Engineer: The target is small ribosomal subunit protein uS8 from the Microgenomates group.

Target sequence: MITDPIADMLSQIKNAFLVKRATLTIPHSKLKEKIIEVLIEEGYLQNLKLKEEGKKKFLEIYLKYLEDGTPAVTDIKRVSKSSLRRYTSKKMFEIDSSLGISILTTSKGVLSDSKAKKLGVGGEIICRVY

Starting minibinder: MIEEILEEARKFAERNEDLDEAIVMRMLLRYAYLFTKKKGKEEYFKEVIFELAKEAYEEGLLSEPLPKEELEEFLEKYIEARREIERERQ

Predicted complex (target, then binder):
């Protein structure tokens, strides 16, 4: 009964990296698209293309590997329930913000935690990526 | 390795009208860690980061040179945290 299309997408991405696929195609949704855009911006994924077959839309996700074949993603953790707090950073060399990102839904869209902090908004955490 | 990592940071800077140094620094750290660990040269990670930060500053990808003393202590903590992530994944 309970479905989580975001968890499904994140699992598909993790599995695709595990078997070294170049691309992954999934059914489109605006939320999925926005999450992938953040991952591309942060250098975890290579690219995204929209595909249409008749009236159906798909996202074609291009996975990113370093030159030696190492996946650009180490892990993705789905966060299904979490409170969001406003971030006040101590700065430059903080471990949490240096290791990876949280991706959030906010009133200003789907953002990384660092962008949400710059804009002064909070939201619900979707996932954490390393 | 150095040039490959800098090229990724340059691509980010070209795609973004407003350069976000936090993203640049996260990329440099992550990619340097991944490259040096895969090649079994993890002990060189800190040296790689010092060189990357210097080159990135000279190219304008970072606005200030990074203080070596503070960075060294941080990098030891970074390595430890990365190892914990990898242990938890497995």

Analyst: Every structure and binding outcome here is a computational prediction rather than a measurement.

Engineer: Would you expect P67D to destabilise the complex?

Analyst: Yes, it is likely destabilised. Neither proline nor aspartate holds a steady target contact from this binder loop, so contacts at the site don't explain it. Proline may help by stiffening the loop.

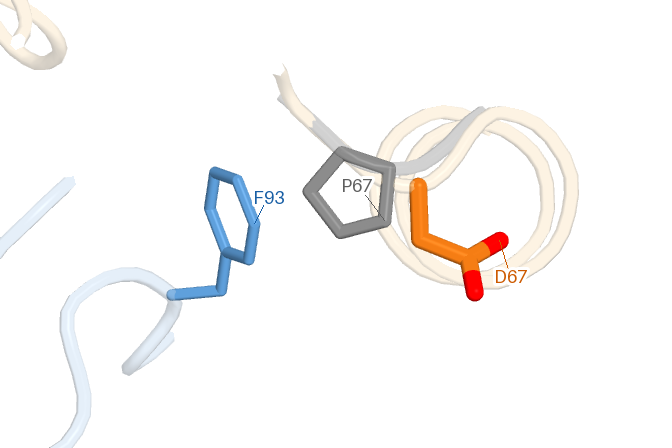
P67D near target Phe93, with the old side chain gray, the new one orange and target residues blue. In every panel, a dashed line is a polar contact in that particular model; the text follows the consensus of the predictions, so the two can differ.

Engineer: Is the I85T variant predicted to bind more weakly than the starting design, or more strongly?

Analyst: More weakly, most likely. From the binder's fourth helix, Ile85 rests against target Leu99 and Tyr130. The smaller, more polar threonine keeps only Tyr130, which suggests that covering Leu99 takes a larger hydrophobic group.

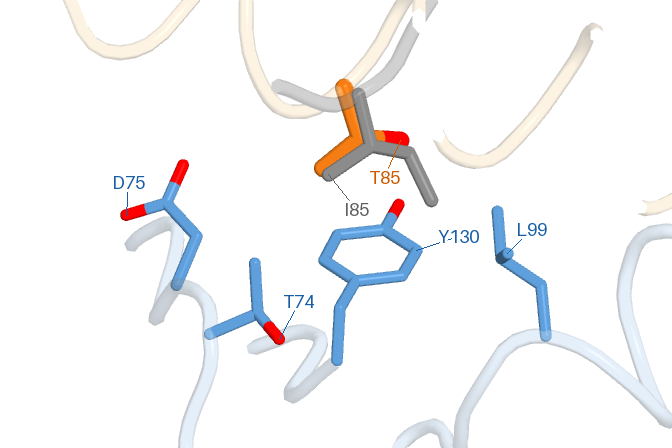
I85T with target Thr74, Asp75, Leu99 and Tyr130.

Engineer: Does R89T disrupt association with the target?

Analyst: Yes, the prediction is poorer association. Near the binder's C-terminus, Arg89 lies along target Thr74 and Asp75 and hydrogen-bonds to the Thr74 backbone. Threonine touches only Asp75, apparently too short to make that bond.

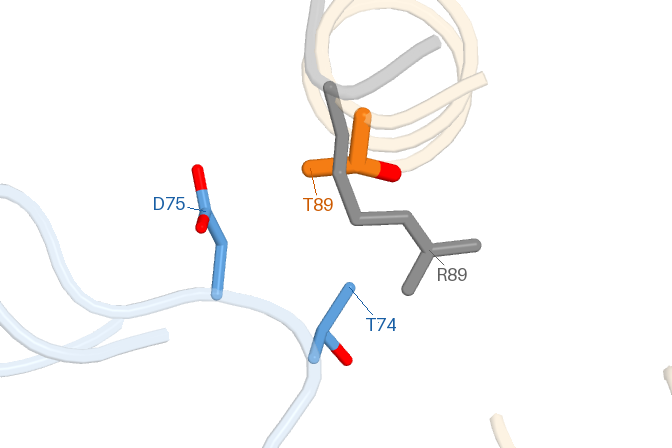
R89T with target Thr74 and Asp75.

Engineer: Is F74R likely to make the binder stickier?

Analyst: No, likely less sticky. Phe74, in the binder's fourth helix, sits against target Ile95 and Ser98. Arginine finds no steady contact, and binder Lys77 also loses Ile95. A charged group probably suits this patch less than a nonpolar ring does.

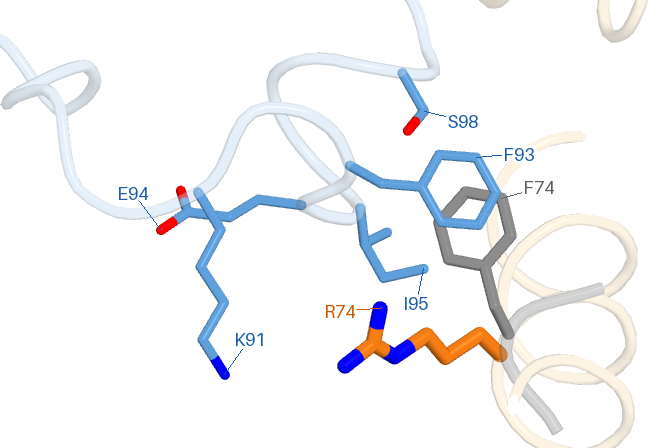
F74R with target Phe93, Ile95, Ser98 and their neighbours.

Engineer: Is the R30G variant expected to be worse at binding?

Analyst: Yes, it is predicted to be far worse. From the binder's second helix, Arg30 hydrogen-bonds to the backbones of target Glu42 and Ala72 and leans on Tyr44. Glycine loses all of this and may also loosen the helix. Binder Phe74 and Lys77 lose contacts too.

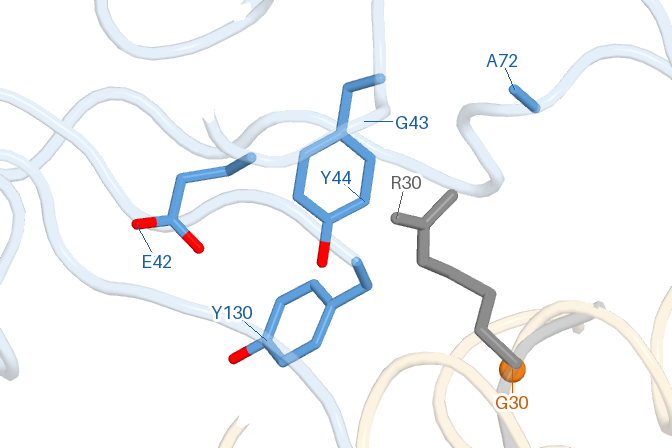
R30G with target Glu42, Gly43, Tyr44, Ala72 and Tyr130.

Engineer: True or false: the E88V variant is predicted to bind less tightly than the starting design.

Analyst: True, according to the prediction. Glu88, at the end of the binder's fourth helix, forms a salt bridge with target Lys77. Uncharged valine makes no steady contact, so losing that pairing is a plausible cause.

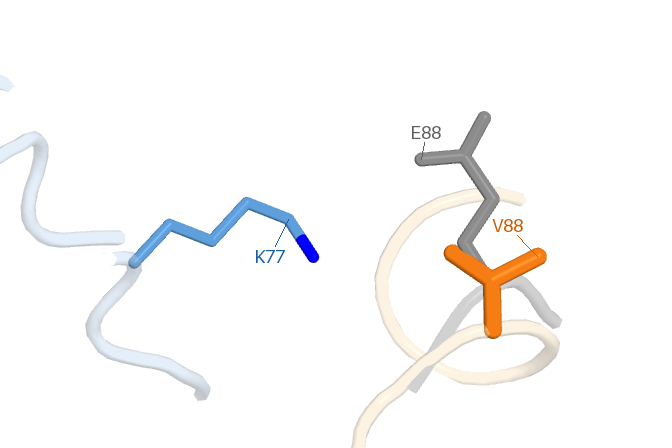
E88V with target Lys77.

Engineer: Would you expect E21D to destabilise the complex?

Analyst: No, it is likely stabilised, and this variant becomes the current lead. Glu21, early in the binder's second helix, has no steady target contact, whereas the shorter aspartate meets target Met92. Binder Phe12 also gains target Glu42, Arg15 bonds to the backbone of target Glu41, and Asp20 pairs with target Lys117, though binder Arg26 loses its salt bridge to Glu42. Aspartate is no obvious partner for methionine, so the benefit may come from this wider resettling.

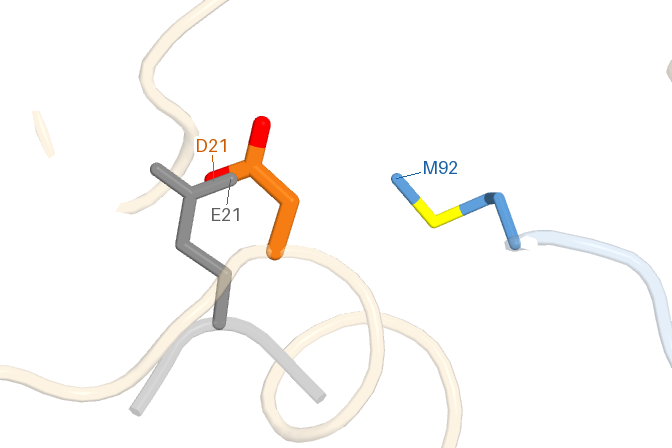
E21D with target Met92, the old binder laid onto the new pose.

Engineer: Is the R82Q variant expected to bind more weakly than the current lead, or more strongly?

Analyst: Much more weakly, most likely. Arg82, in the binder's fourth helix, hydrogen-bonds to target Thr74 and the Leu99 backbone while resting against Leu99. Glutamine keeps the resting contact but no hydrogen bond, suggesting that arginine's reach and donor-rich tip are what matter.

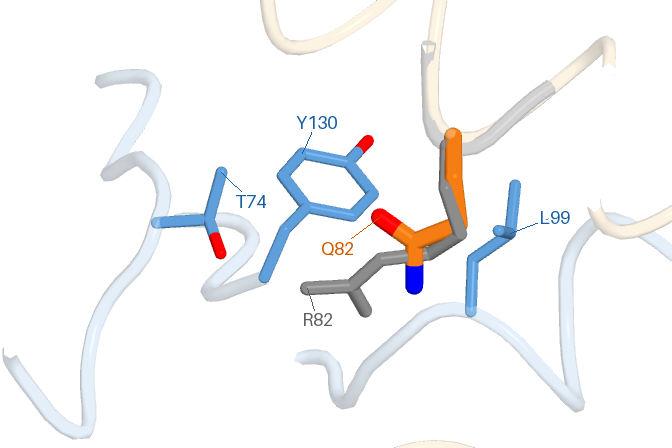
R82Q with target Thr74, Leu99 and Tyr130.

Engineer: Does I23K disrupt association?

Analyst: Yes, severely, in the prediction. Ile23, in the binder's second helix, sits against target Ser114, which lysine only grazes. Binder Asp20 loses target Lys117, and binder Arg26 loses its bonds to target Gly100 and Asp113. These changes may not account for so large a drop.

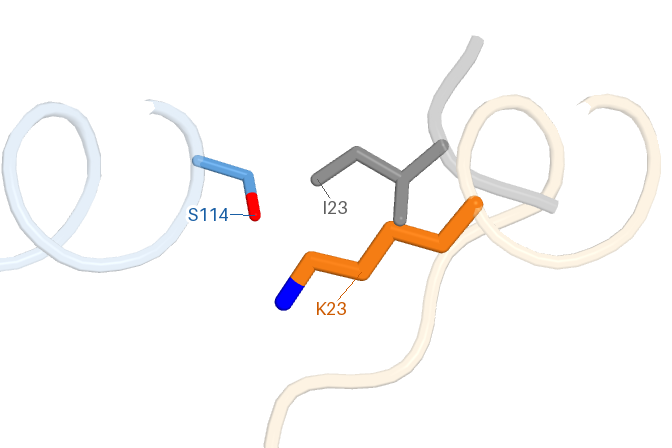
I23K with target Ser114.

Engineer: Are F12L, M27I and F35Y together likely to make the binder stickier?

Analyst: No, predicted binding is about unchanged, and the current lead stays. In the binder's first helix, Leu12 gives up phenylalanine's contact with target Glu42 and just brushes Glu41. In the second, Ile27 skims target Glu42 where methionine had no steady contact, and Tyr35 meets target Leu66 as phenylalanine did. Gains and losses could be cancelling.

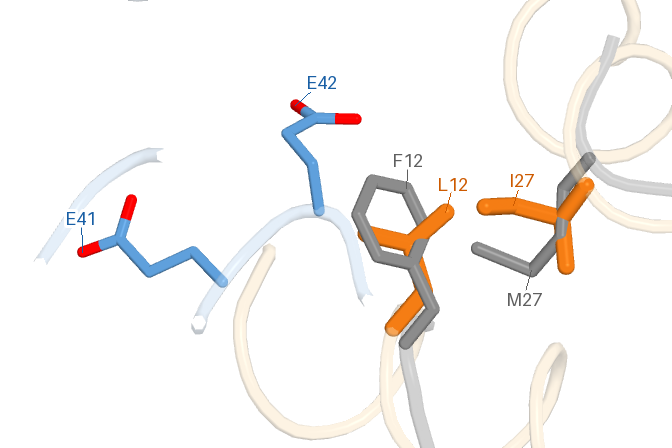
F12L and M27I with target Glu41 and Glu42.

Engineer: Is the E17A variant expected to be worse at binding than the current lead?

Analyst: Yes, it is predicted to be worse. In a binder loop, the Glu17 backbone hydrogen-bonds to target Lys118. With alanine, that bond passes to binder Asp18, and Asp20 loses target Lys117. A backbone bond doesn't require glutamate, so any effect is probably indirect.

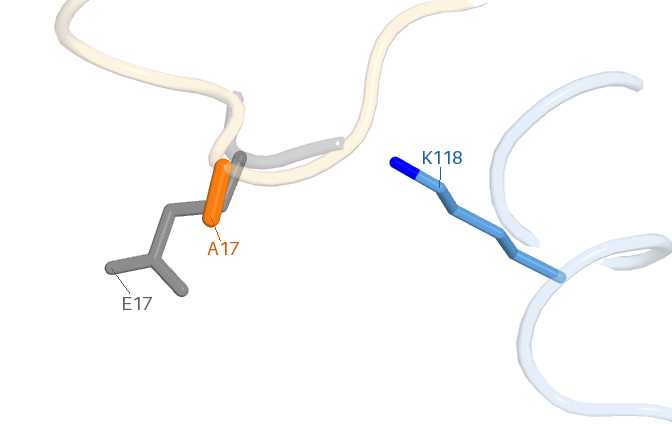
E17A with target Lys118.

Engineer: True or false: combining I23K, M27I and F35Y makes predicted binding less tight than in the current lead.

Analyst: False; it is predicted to be tighter, and this variant becomes the current lead. Binder Lys23 only grazes target Ser114, Ile27 lightly touches target Glu42, and Tyr35 stays against target Leu66. Binder Arg26 regains its salt bridge with Glu42, while Arg15 and Asp18 settle against target Glu41 and Lys118, respectively.

The Asp20 and Arg26 bonds lost with I23K alone are lost here too, so they cannot by themselves explain that earlier drop. The effect of Lys23 seems to depend on its companions, and no single mutation can take the credit.

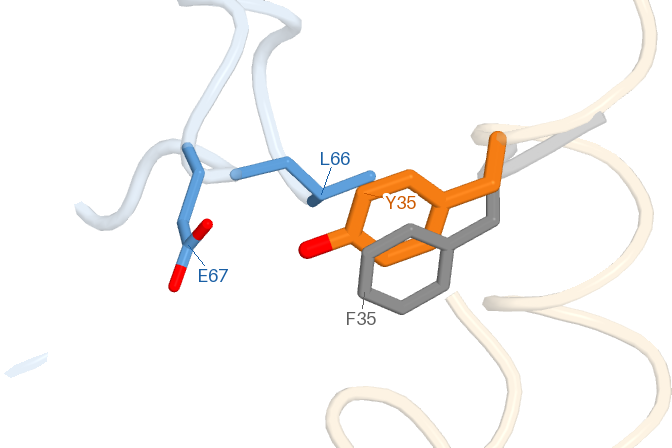
F35Y with target Leu66 and Glu67.

Engineer: Would you expect E4A, F74T and Y78N to destabilise the complex?

Analyst: Yes, it is likely greatly destabilised. In the binder's first helix, Ala4 removes a like-charge pairing with target Glu67 while still touching it. In the fourth, binder Thr74 keeps target Phe93 and Ile95, and Asn78 keeps target Leu99, but both lose the aromatic rings' contact with target Ser98. Reduced coverage of this patch is a plausible cause, though the mutations aren't separated.

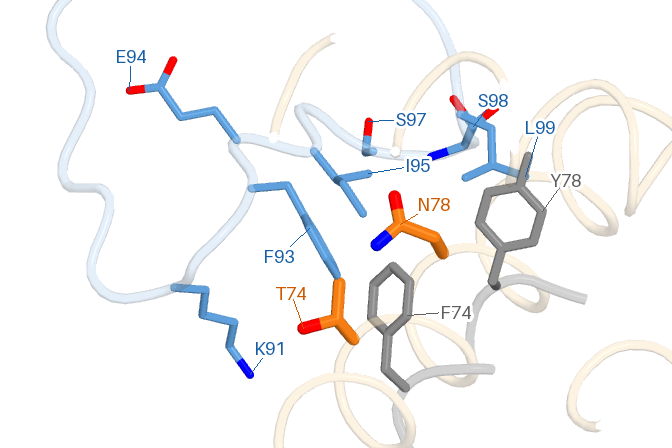
Y78N and F74T with target Phe93, Ile95, Ser98, Leu99 and their neighbours.

Engineer: Is a variant with K11E, E14R and E17P predicted to bind more weakly or more strongly?

Analyst: Probably neither; it is roughly equal, and the current lead stays. Binder positions 11 and 14 lie in the first helix, and 17 in the following loop. None has a steady target contact in this lead or in the variant, which may be why even charge reversals are tolerated.

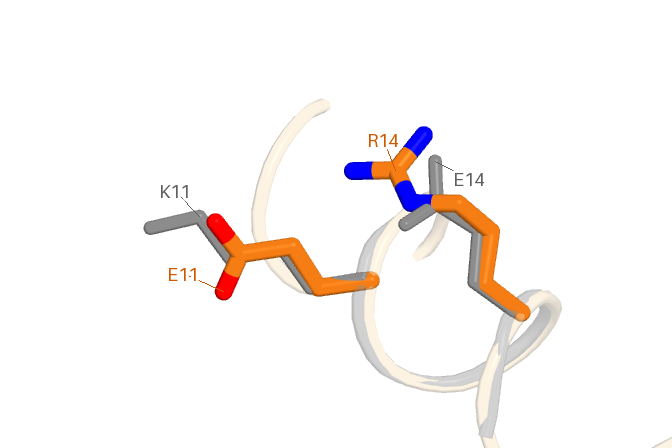
K11E and E14R, with no target residue close enough to draw.

Engineer: Does A9I disrupt association?

Analyst: Yes, association is predicted to suffer. Neither residue steadily touches the target from this spot in the binder's first helix, and contacts are gained elsewhere, so the interface doesn't explain it. The bulkier, branched isoleucine might disturb the binder's own fold.

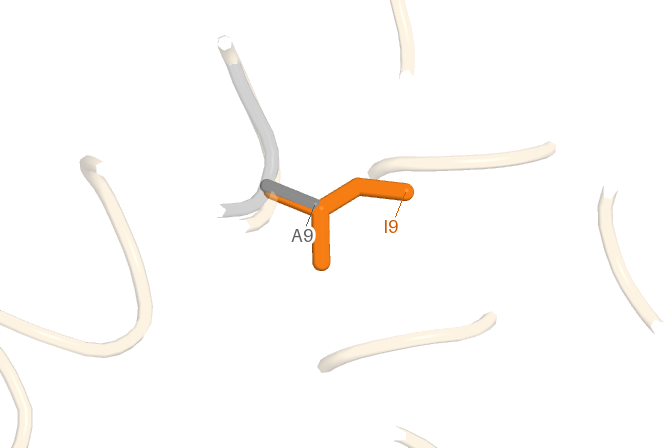
A9I, with no target residue close enough to draw.

Engineer: Is F12L alone likely to make the binder stickier?

Analyst: No, likely less sticky. Binder Leu12 keeps phenylalanine's contact with target Glu42 and adds Gly43, but binder Arg15 loses its hydrogen bond to the backbone of target Glu41. The ring may help position this helix. The earlier neutral variant containing F12L had other mutations that could have masked a cost.

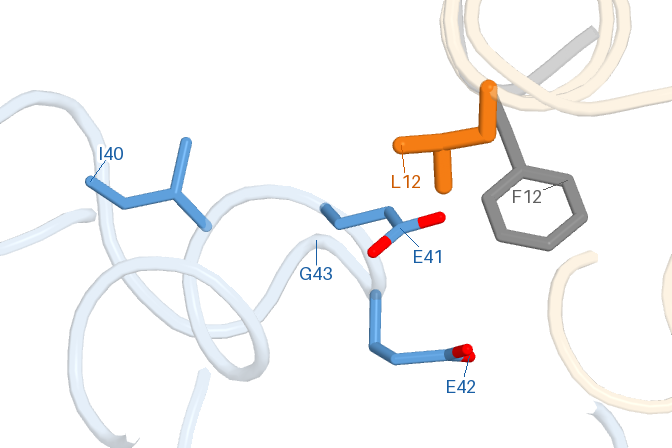
F12L with target Ile40, Glu41, Glu42 and Gly43.

Engineer: Is the variant with K11E, F12L and A53I expected to be worse at binding than the current lead?

Analyst: Yes, the prediction is worse. Binder positions 11 and 53, the latter in the third helix, have no steady target contact before or after. Leu12 again meets target Glu42 and Gly43, and binder Arg15 loses target Glu41 altogether. This resembles F12L alone, which could be enough to explain it.

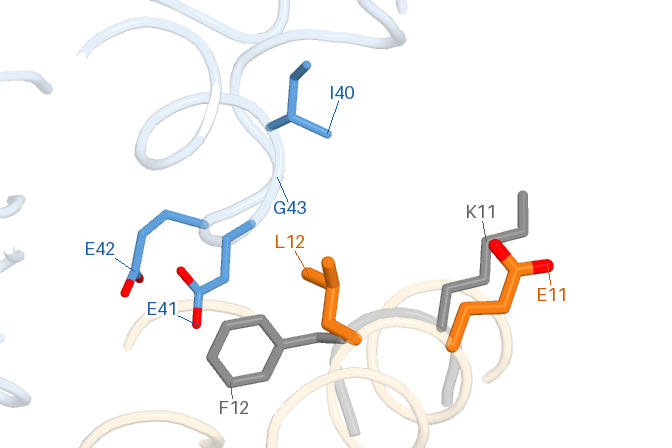
F12L and K11E with target Ile40, Glu41, Glu42 and Gly43.

Engineer: True or false: the variant with A9I, E14R and E70K is predicted to bind less tightly than the current lead.

Analyst: True, much less tightly in the prediction. Binder positions 9 and 14 remain out of steady contact, and position 70, in the fourth helix, touches target Phe93 as either glutamate or lysine. Binder Lys23 gains a salt bridge to target Glu42, while Arg15 lies less closely against target Glu41. A9I is unfavourable alone and the charge reversals may add to that, but the contacts don't explain the size of the loss.

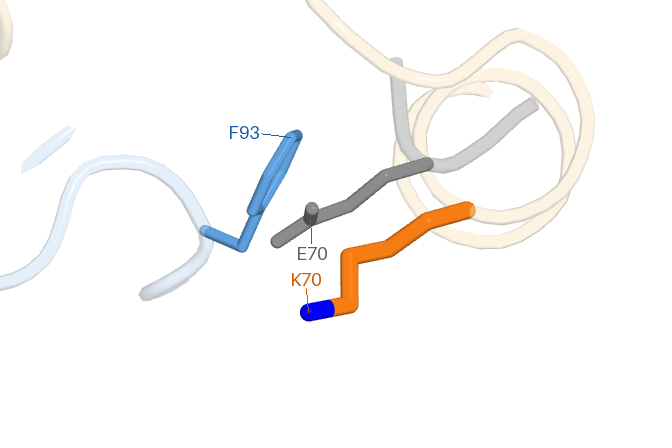
E70K with target Phe93.

Engineer: Which design is best overall?

Analyst: The one carrying E21D, I23K, M27I and F35Y. It is predicted to bind far better than the starting design, with a confidently modelled interface.

Final sequence: MIEEILEEARKFAERNEDLDDAKVMRILLRYAYLYTKKKGKEEYFKEVIFELAKEAYEEGLLSEPLPKEELEEFLEKYIEARREIERERQ

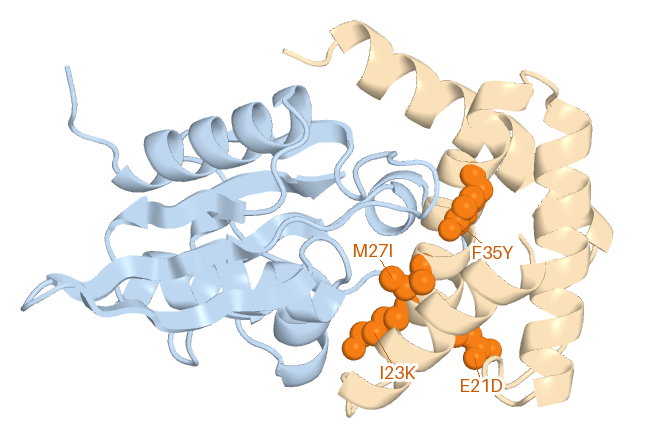
The final complex, with the target pale blue, the binder pale orange and side chains that differ from the start as orange spheres.

Engineer: What does this target want from a binder?

Analyst: The predictions favor large hydrophobic side chains over target Phe93, Ile95, Ser98, Leu99 and Tyr130, supplied by binder Phe74, Tyr78 and Ile85. They also favor arginines that can reach the target's backbone: binder Arg30 to Glu42, Arg82 to Leu99 and Arg89 to Thr74. Shortening Arg30 or Arg82 is predicted to be especially costly.

Around that core, they favor Phe12 beside target Glu42, Asp21 near target Met92, and Lys23, Ile27 and Tyr35 as a set. Binder Glu88 is preferred to valine, although its salt bridge is absent from the final model.

They disfavor small polar or charged replacements over the hydrophobic patch, Lys23 without its companions, and changing binder Ala9 to isoleucine or Pro67 to aspartate, even though neither position holds a steady target contact.